The target was the RNase III domain of Ribonuclease 3 from Caulobacter vibrioides.

Target sequence: VGDLERRIGHRFEDRELLERALTHASVGDGAKKVRDNEVLEFIGDRVLGLLAAEALAQRFPKAKEGELAPRLNALVSRETCARVARKAELGPALRLSASSSKIGGRETDSILAGATEALMAALYQDGG

Starting nanobody, numbered sequentially along the chain: EVQLVESGGGLVQAGGSLRLSCVASGITFKGRNSAWYRQPPGNERDWVATIINIFTPYADSVKGRFTVSRDNAKNTLYLQMNSLEPEDTATYYCWDNRNQIWGQGTLVTVSS

The predicted pose of the binder on its target:
């Protein structure tokens, strides 16, 4: 986790927020109640969309929405989010159930992409 | 006073490396987009790279050779430039989206 903070350039003040962002819903399978990253993923999708849209408008100040929308979709796609997660080495930092981990969950695009979005929400809320 | 100050530019031979820094004062980089742009001699300012927290898109011309990063604790944006080519010669500017301001620029000259 400390290595992750160095890679993303932000040290979390709210450590539990970071822990939650890295906790996949599979950890709560069964009767156990766990604060997982699903709501953070929902929020993070919007945070990423906003920040990406701002960046694209700056890059292309004369472009219309019809020109920006495809670029936004590519920039924030599931494939891109998974690639970003792999580059940041989120997989080893994720908390998964033992069963999910055994079937390769740490390398699964959907899990990695969700973690990227959850981390975006956590960074946003922690001021990073 | 709100300022962005770039440093680390200079003369380097083709194939070499440089690391640029952009230190912010009076503002913070955290929480918003940051970017590097460059202006080749006699040309318009071109986008180089953006940092959106953990997302770091790059212009095709620098992909694989340049790496942007940010250290929130030091309030510093970095651009690591490897495998430099003469076409990379330009004044490099950092951009802070939160305050909509540019730095003063740092000149990079790549000789063949």

All structures and effects described here were computed, and none was confirmed by experiment.

The first step changed the binder's N to R at position 33 in CDR1 and N to S at position 53 in CDR2. The pair was predicted to bind far worse, with no reliable placement on the target. N33 had rested on the target's L51 and hydrogen-bonded to its backbone, while N53 had lain against the target's M120 and L123. Arginine may have been too long for the first site, or serine too small for the second. The starting design remained the running best.

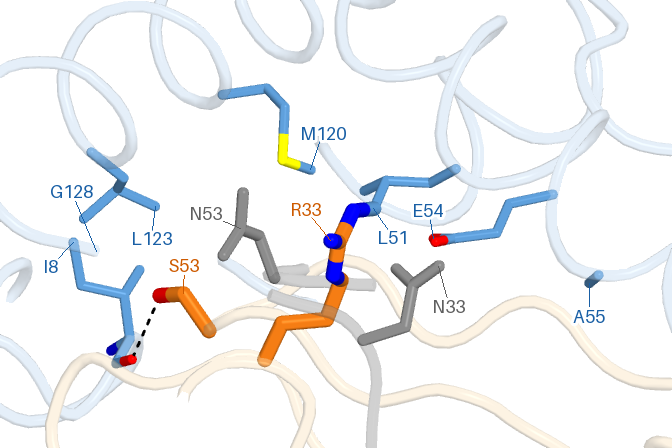
N to R at position 33 and N to S at position 53 near the target's L51, M120 and L123, with old side chains gray, new ones orange and target residues blue. Here and below, any dashes link polar atoms that lie close in one sampled model; the text follows the consensus of the predictions, so the two can differ.

Changing K to S at position 30 in CDR1 was expected to reduce affinity sharply, and was not kept. The lysine had leaned on the target's loop residue G127, which a short serine might not reach. So modest a contact hardly explained why the whole binding arrangement became uncertain.

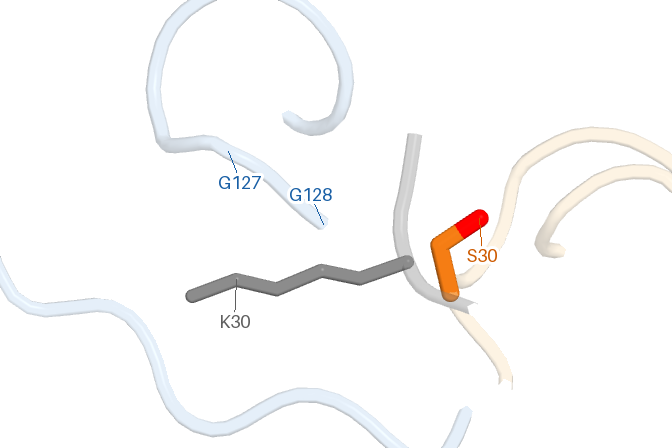
K to S at position 30, with the target's G127 and G128.

With W to S at position 95 in CDR3, the modelled interaction got stronger. The tryptophan had pressed against Q58, on a target helix, whereas the serine hydrogen-bonded to it. Nearby, the binder's N97 gained a hydrogen bond to the backbone of the target's E54 and contact with Q58, and the binder's R98 formed a salt bridge with E54. Removing the bulky ring probably let CDR3 settle against this polar stretch. This variant became the running best.

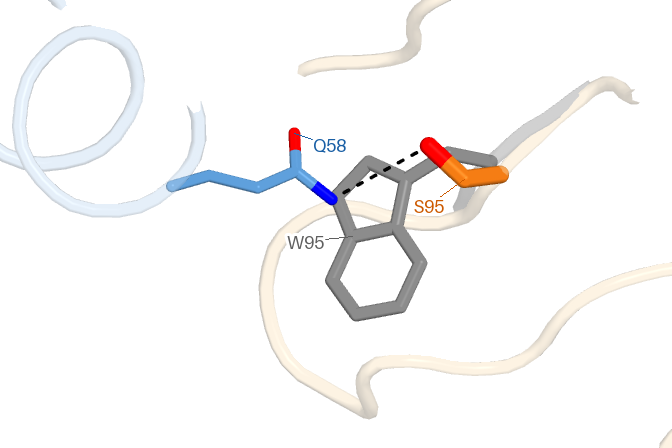
W to S at position 95, with the target's Q58.

The next step combined F to L at position 55 in CDR2 with D to Y at position 96 in CDR3, and predicted affinity was essentially unchanged. F55 had spread across the target's L48, T80, C81, V84, T116 and M120, while the smaller leucine touched L75 and V84. Its binder neighbours made new contacts, I54 with T116 and M120, and N53 through a hydrogen bond to the M120 backbone.

D96 had only grazed the target's Q58, and the tyrosine found no lasting partner. The hydrogen bonds from S95 to Q58 and from N97 to the E54 backbone disappeared. Gains in CDR2 may have offset losses in CDR3, and neither edit was kept.

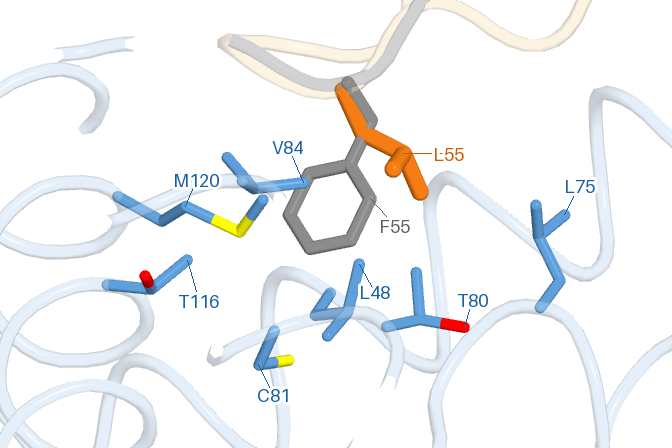
F to L at position 55, with the target's L48, L75, T80, C81, V84, T116 and M120.

F to L at position 55 was then paired with F to R at position 29 in CDR1, and this design came out ahead in the prediction. L55 again met the target's L75 and V84, and N53 and I54 made the same gains. This time the CDR3 hydrogen bonds survived, although the binder's K30 and G31 lost their contacts with the target's G128. Neither residue at position 29 touched the target consistently at this stage, so the contacts did not show which edit mattered more. Both entered the running best.

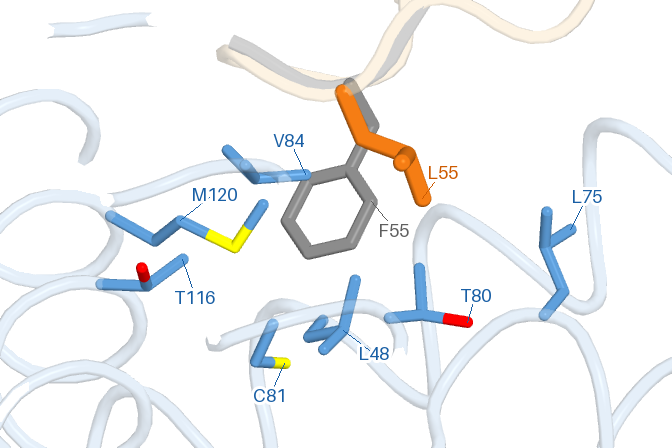
F to L at position 55, among target residues including L48, L75, V84 and M120.

I to E at position 54 in CDR2 made the modelled interaction far weaker and left no dependable bound structure. The isoleucine had sat among the target's I8, V84, T116, L119 and M120, a largely hydrophobic pocket between helices. A carboxylate there would have to shed its water with no positive partner to compensate, the likely cause of the loss. I54 stayed.

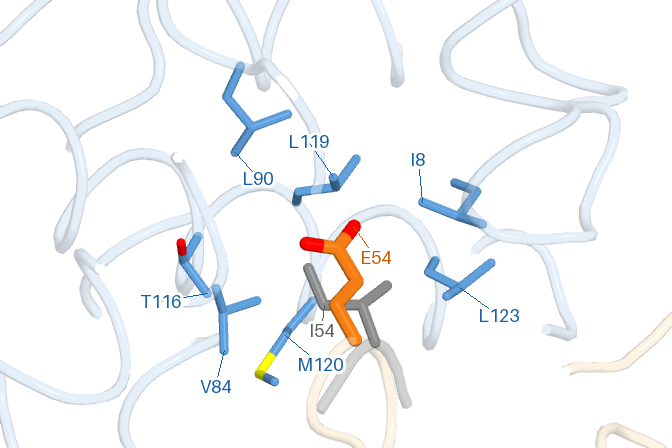
I to E at position 54, overlaid on the earlier design's pose, with the target's I8, V84, T116, L119 and M120.

A variant carrying K to R at position 30 and I to H at position 52 in CDR2 fell far behind in the prediction, its position on the target unresolved. In the running best, K30 lay along the target's Y124, Q125 and G127 and hydrogen-bonded to the Q125 backbone. I52 covered the target's L51, A52, A55 and L75. Arginine kept the charge but had a broader tip, and histidine brought a polar ring to a nonpolar surface. Either could have spoiled the fit, and both were dropped.

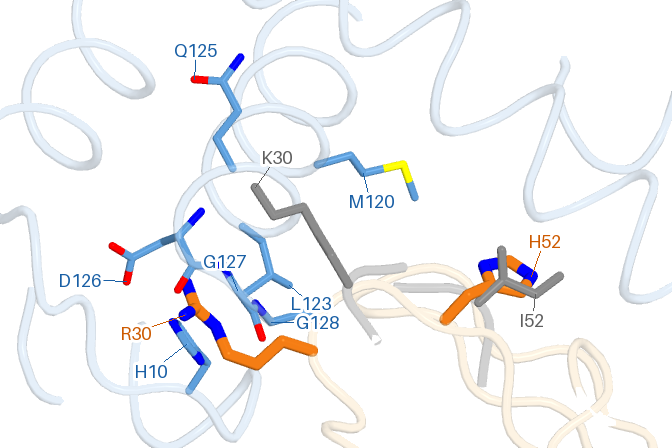
K to R at position 30 and I to H at position 52, overlaid on the earlier design's pose, with target residues including L123, Q125 and G127.

G to K at position 31 and A to I at position 35, both in CDR1, were together expected to reduce affinity greatly. No trustworthy complex emerged. G31 had only brushed the target's L51 and Y124, and A35 had scarcely reached Q58. Larger side chains may have crowded the interface or distorted the loop, though the two effects could not be separated. The running best kept its small residues.

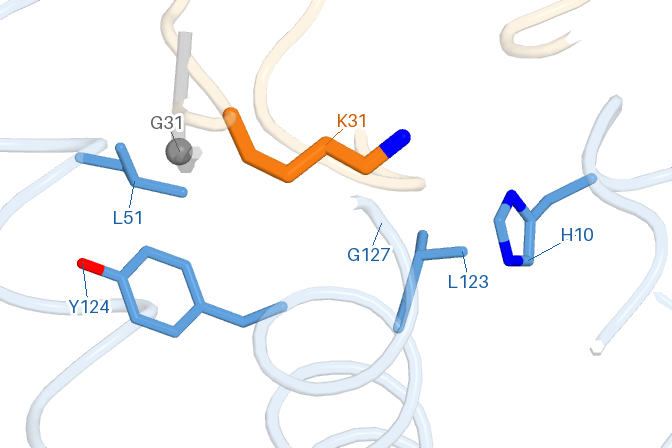
G to K at position 31, with target residues including L51, L123 and Y124.

After S to G at position 95, the design was predicted to bind worse. Glycine had no hydroxyl to offer the target's Q58, so that hydrogen bond vanished, and the binder's framework residue Y37 also stopped resting on Q58. Taken with the earlier tryptophan, this suggested that the position needed a small side chain that could still hydrogen-bond. S95 was retained.

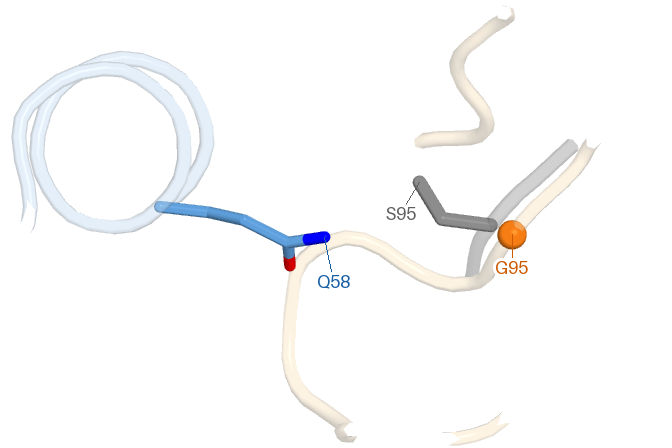
S to G at position 95, with the target's Q58.

The modelled interaction became much weaker with I to F at position 52, and the binder had no well-defined placement. Phenylalanine was hydrophobic like the isoleucine, but its rigid ring probably could not fit against the target's L51, A52, A55 and L75. Small alanine side chains let a partner approach a helix closely, which can leave little room for extra bulk. The edit was discarded.

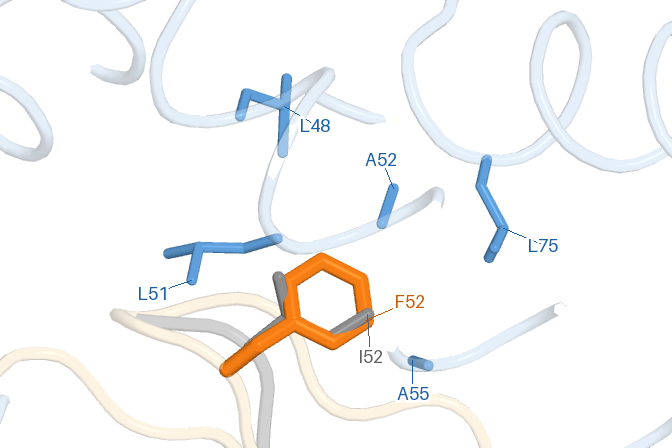
I to F at position 52, with the target's L48, L51, A52, A55 and L75.

Y to R at position 58 in CDR2 came out behind in the prediction. The tyrosine had made only glancing contact with the target's K87, and the arginine put a positive charge close to that lysine. Repulsion plausibly outweighed the new contacts that the binder's L55 made with the target's L48 and M120. The running best kept Y58.

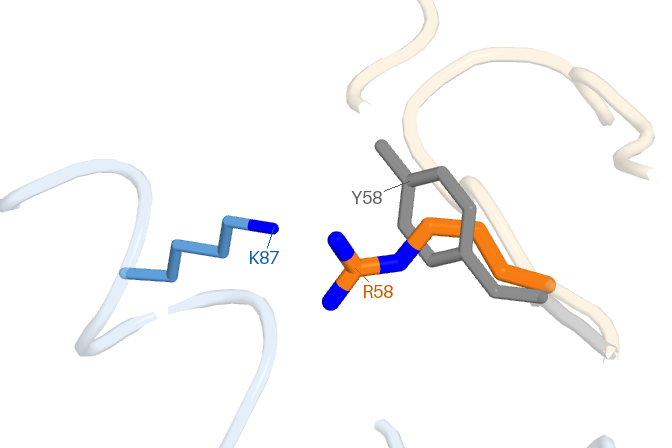
Y to R at position 58, with the target's K87.

The step from I to N at position 52 was expected to reduce affinity severely and gave no convincing bound arrangement, so it was not adopted. Asparagine was close to isoleucine in size, but its amide was poorly suited to the nonpolar patch around the target's L51 and L75. Since phenylalanine had fared similarly, the site appeared to require both aliphatic character and a compact shape.

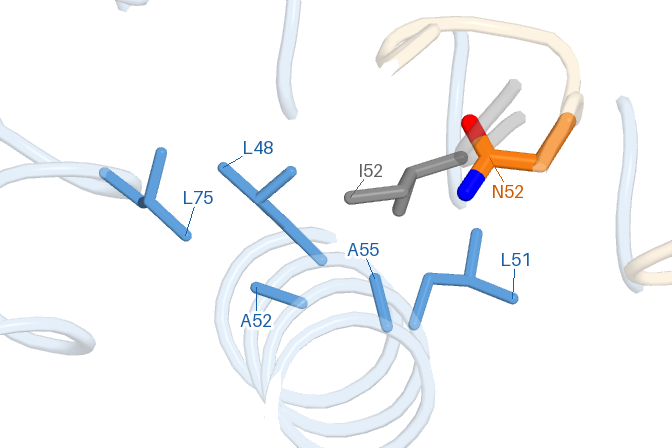
I to N at position 52, with the target's L48, L51, A52, A55 and L75.

With T to K at position 50 and L to N at position 55, both in CDR2, the binder was predicted to bind far worse and could not be placed reliably. T50 had been just within reach of the target's A55, and L55 had lain on L75 and V84. A long, charged lysine may have been hard to accommodate, and asparagine gave up a hydrophobic contact. The pairing left their shares unclear, and neither was kept.

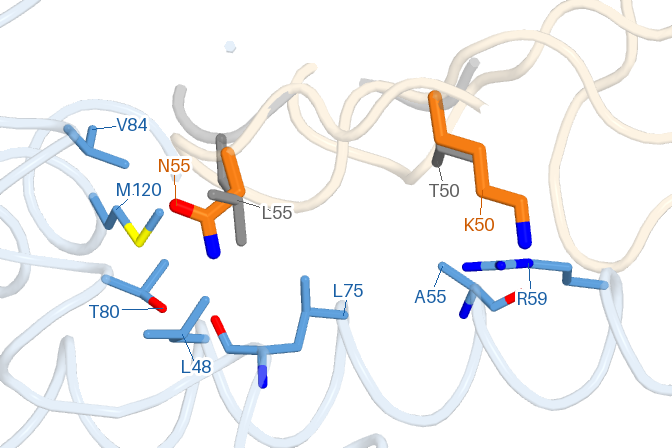
L to N at position 55 and T to K at position 50, overlaid on the earlier design's pose, with the target's A55, R59, L75 and V84.

L to T at position 55, made alone, also fell far behind in the prediction, with no settled binding mode. Threonine was shorter and more polar than leucine and probably could not cover the target's L75 and V84. Phenylalanine and leucine had both been accommodated here, pointing to a need for a sizeable hydrophobic side chain. L55 remained.

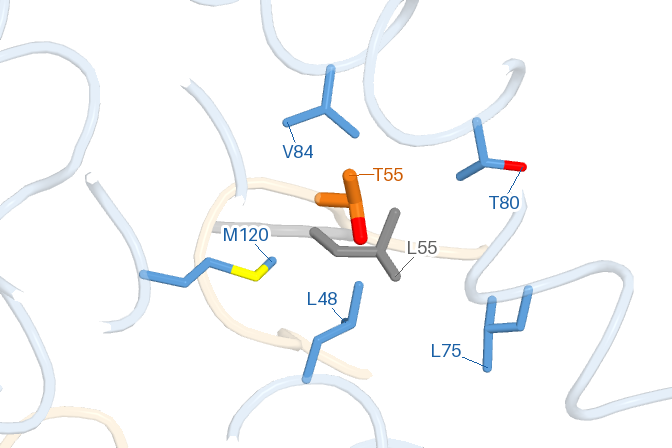
L to T at position 55, overlaid on the earlier design's pose, with the target's L48, L75, T80, V84 and M120.

N to L at position 53 was expected to enhance affinity. The leucine gave up the asparagine's hydrogen bond to the target's M120 backbone, but kept contact with M120 and L123 and also reached L51. Elsewhere, the binder's Y37 gained a hydrogen bond to Q58, N97 came to rest on E54, and R98 on L51. The binder's I54 lost contact with T116, and its R70 lost a hydrogen bond to the I8 backbone. Fuller hydrophobic coverage seemed to be worth more than the lost bonds, and this became the running best.

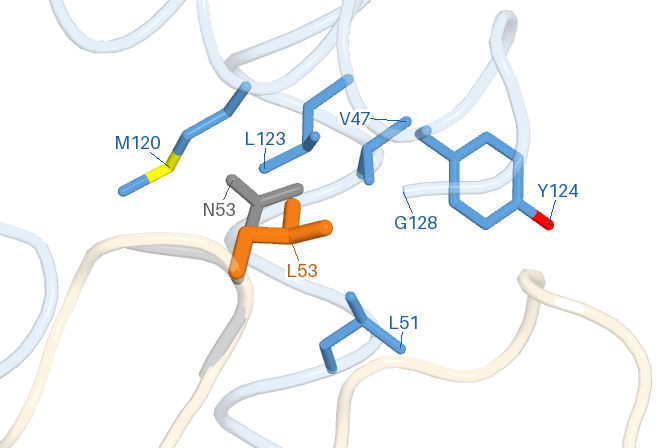
N to L at position 53, with target residues including V47, L51, M120 and L123.

R to L at position 32 in CDR1, together with P to V at position 57 in CDR2, left the modelled interaction about as strong as before. R32 had only skimmed the target's L51 and G128, while the leucine settled on Y124. The valine, however, kept little of the proline's contact with the target's L75. The binder's L55 gained contact with V84 and its N97 with A55, but Y37 let go of Q58 and N97 lost its hydrogen bond to the E54 backbone. These changes apparently balanced, and the edits were not carried forward.

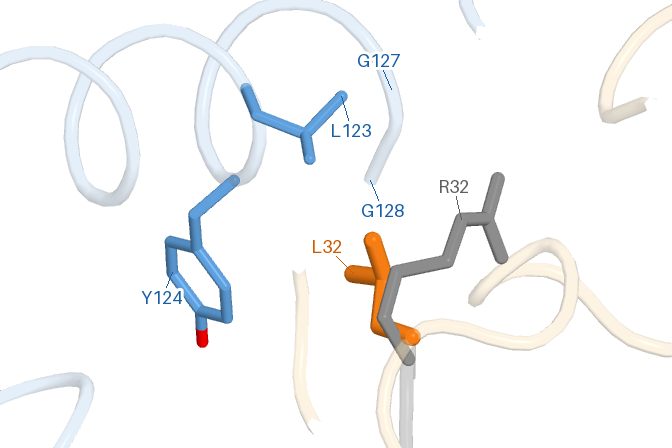
R to L at position 32, with the target's L123, Y124, G127 and G128.

The best design overall carried F to R at position 29, N to L at position 53, F to L at position 55 and W to S at position 95. It was predicted to bind far better than the start, with a confidently modelled interface in which R29 now formed a salt bridge with the target's E13.

Final sequence: EVQLVESGGGLVQAGGSLRLSCVASGITRKGRNSAWYRQPPGNERDWVATIILILTPYADSVKGRFTVSRDNAKNTLYLQMNSLEPEDTATYYCSDNRNQIWGQGTLVTVSS

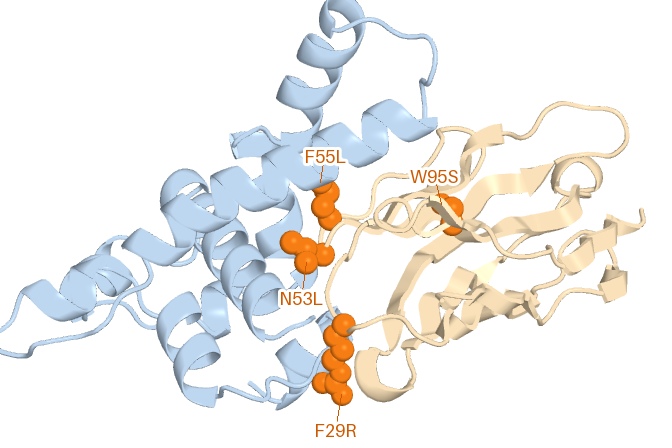
The final complex, with the target pale blue, the binder pale orange and side chains that differ from the start as orange spheres.

Against this target, the predictions favored a hydrophobic CDR2 fitted closely to the helices. That meant compact isoleucine at binder position 52 against L51, A52 and A55, leucine at 53 against L51, M120 and L123, and isoleucine at 54 in the pocket of I8, V84, L119 and M120. Position 55 needed a sizeable nonpolar side chain, with leucine joining P57 on the target's L75.

Beside this core, the predictions favored polar partners for the target's E54 and Q58: a small hydrogen-bonding serine at 95, supported by the binder's N33, Y37, N97 and R98. The binder's framework also took part, with W47 against R59, and R70 and N72 hydrogen-bonding to the target's loops.

The predictions argued against a charge at binder position 54, an aromatic or polar residue at 52, a short polar one at 55, glycine at 95 and a positive charge at 58 near the target's K87. They also favored keeping K30 and, less certainly because these were changed only in pairs, N33 and the small residues at 31, 35 and 50.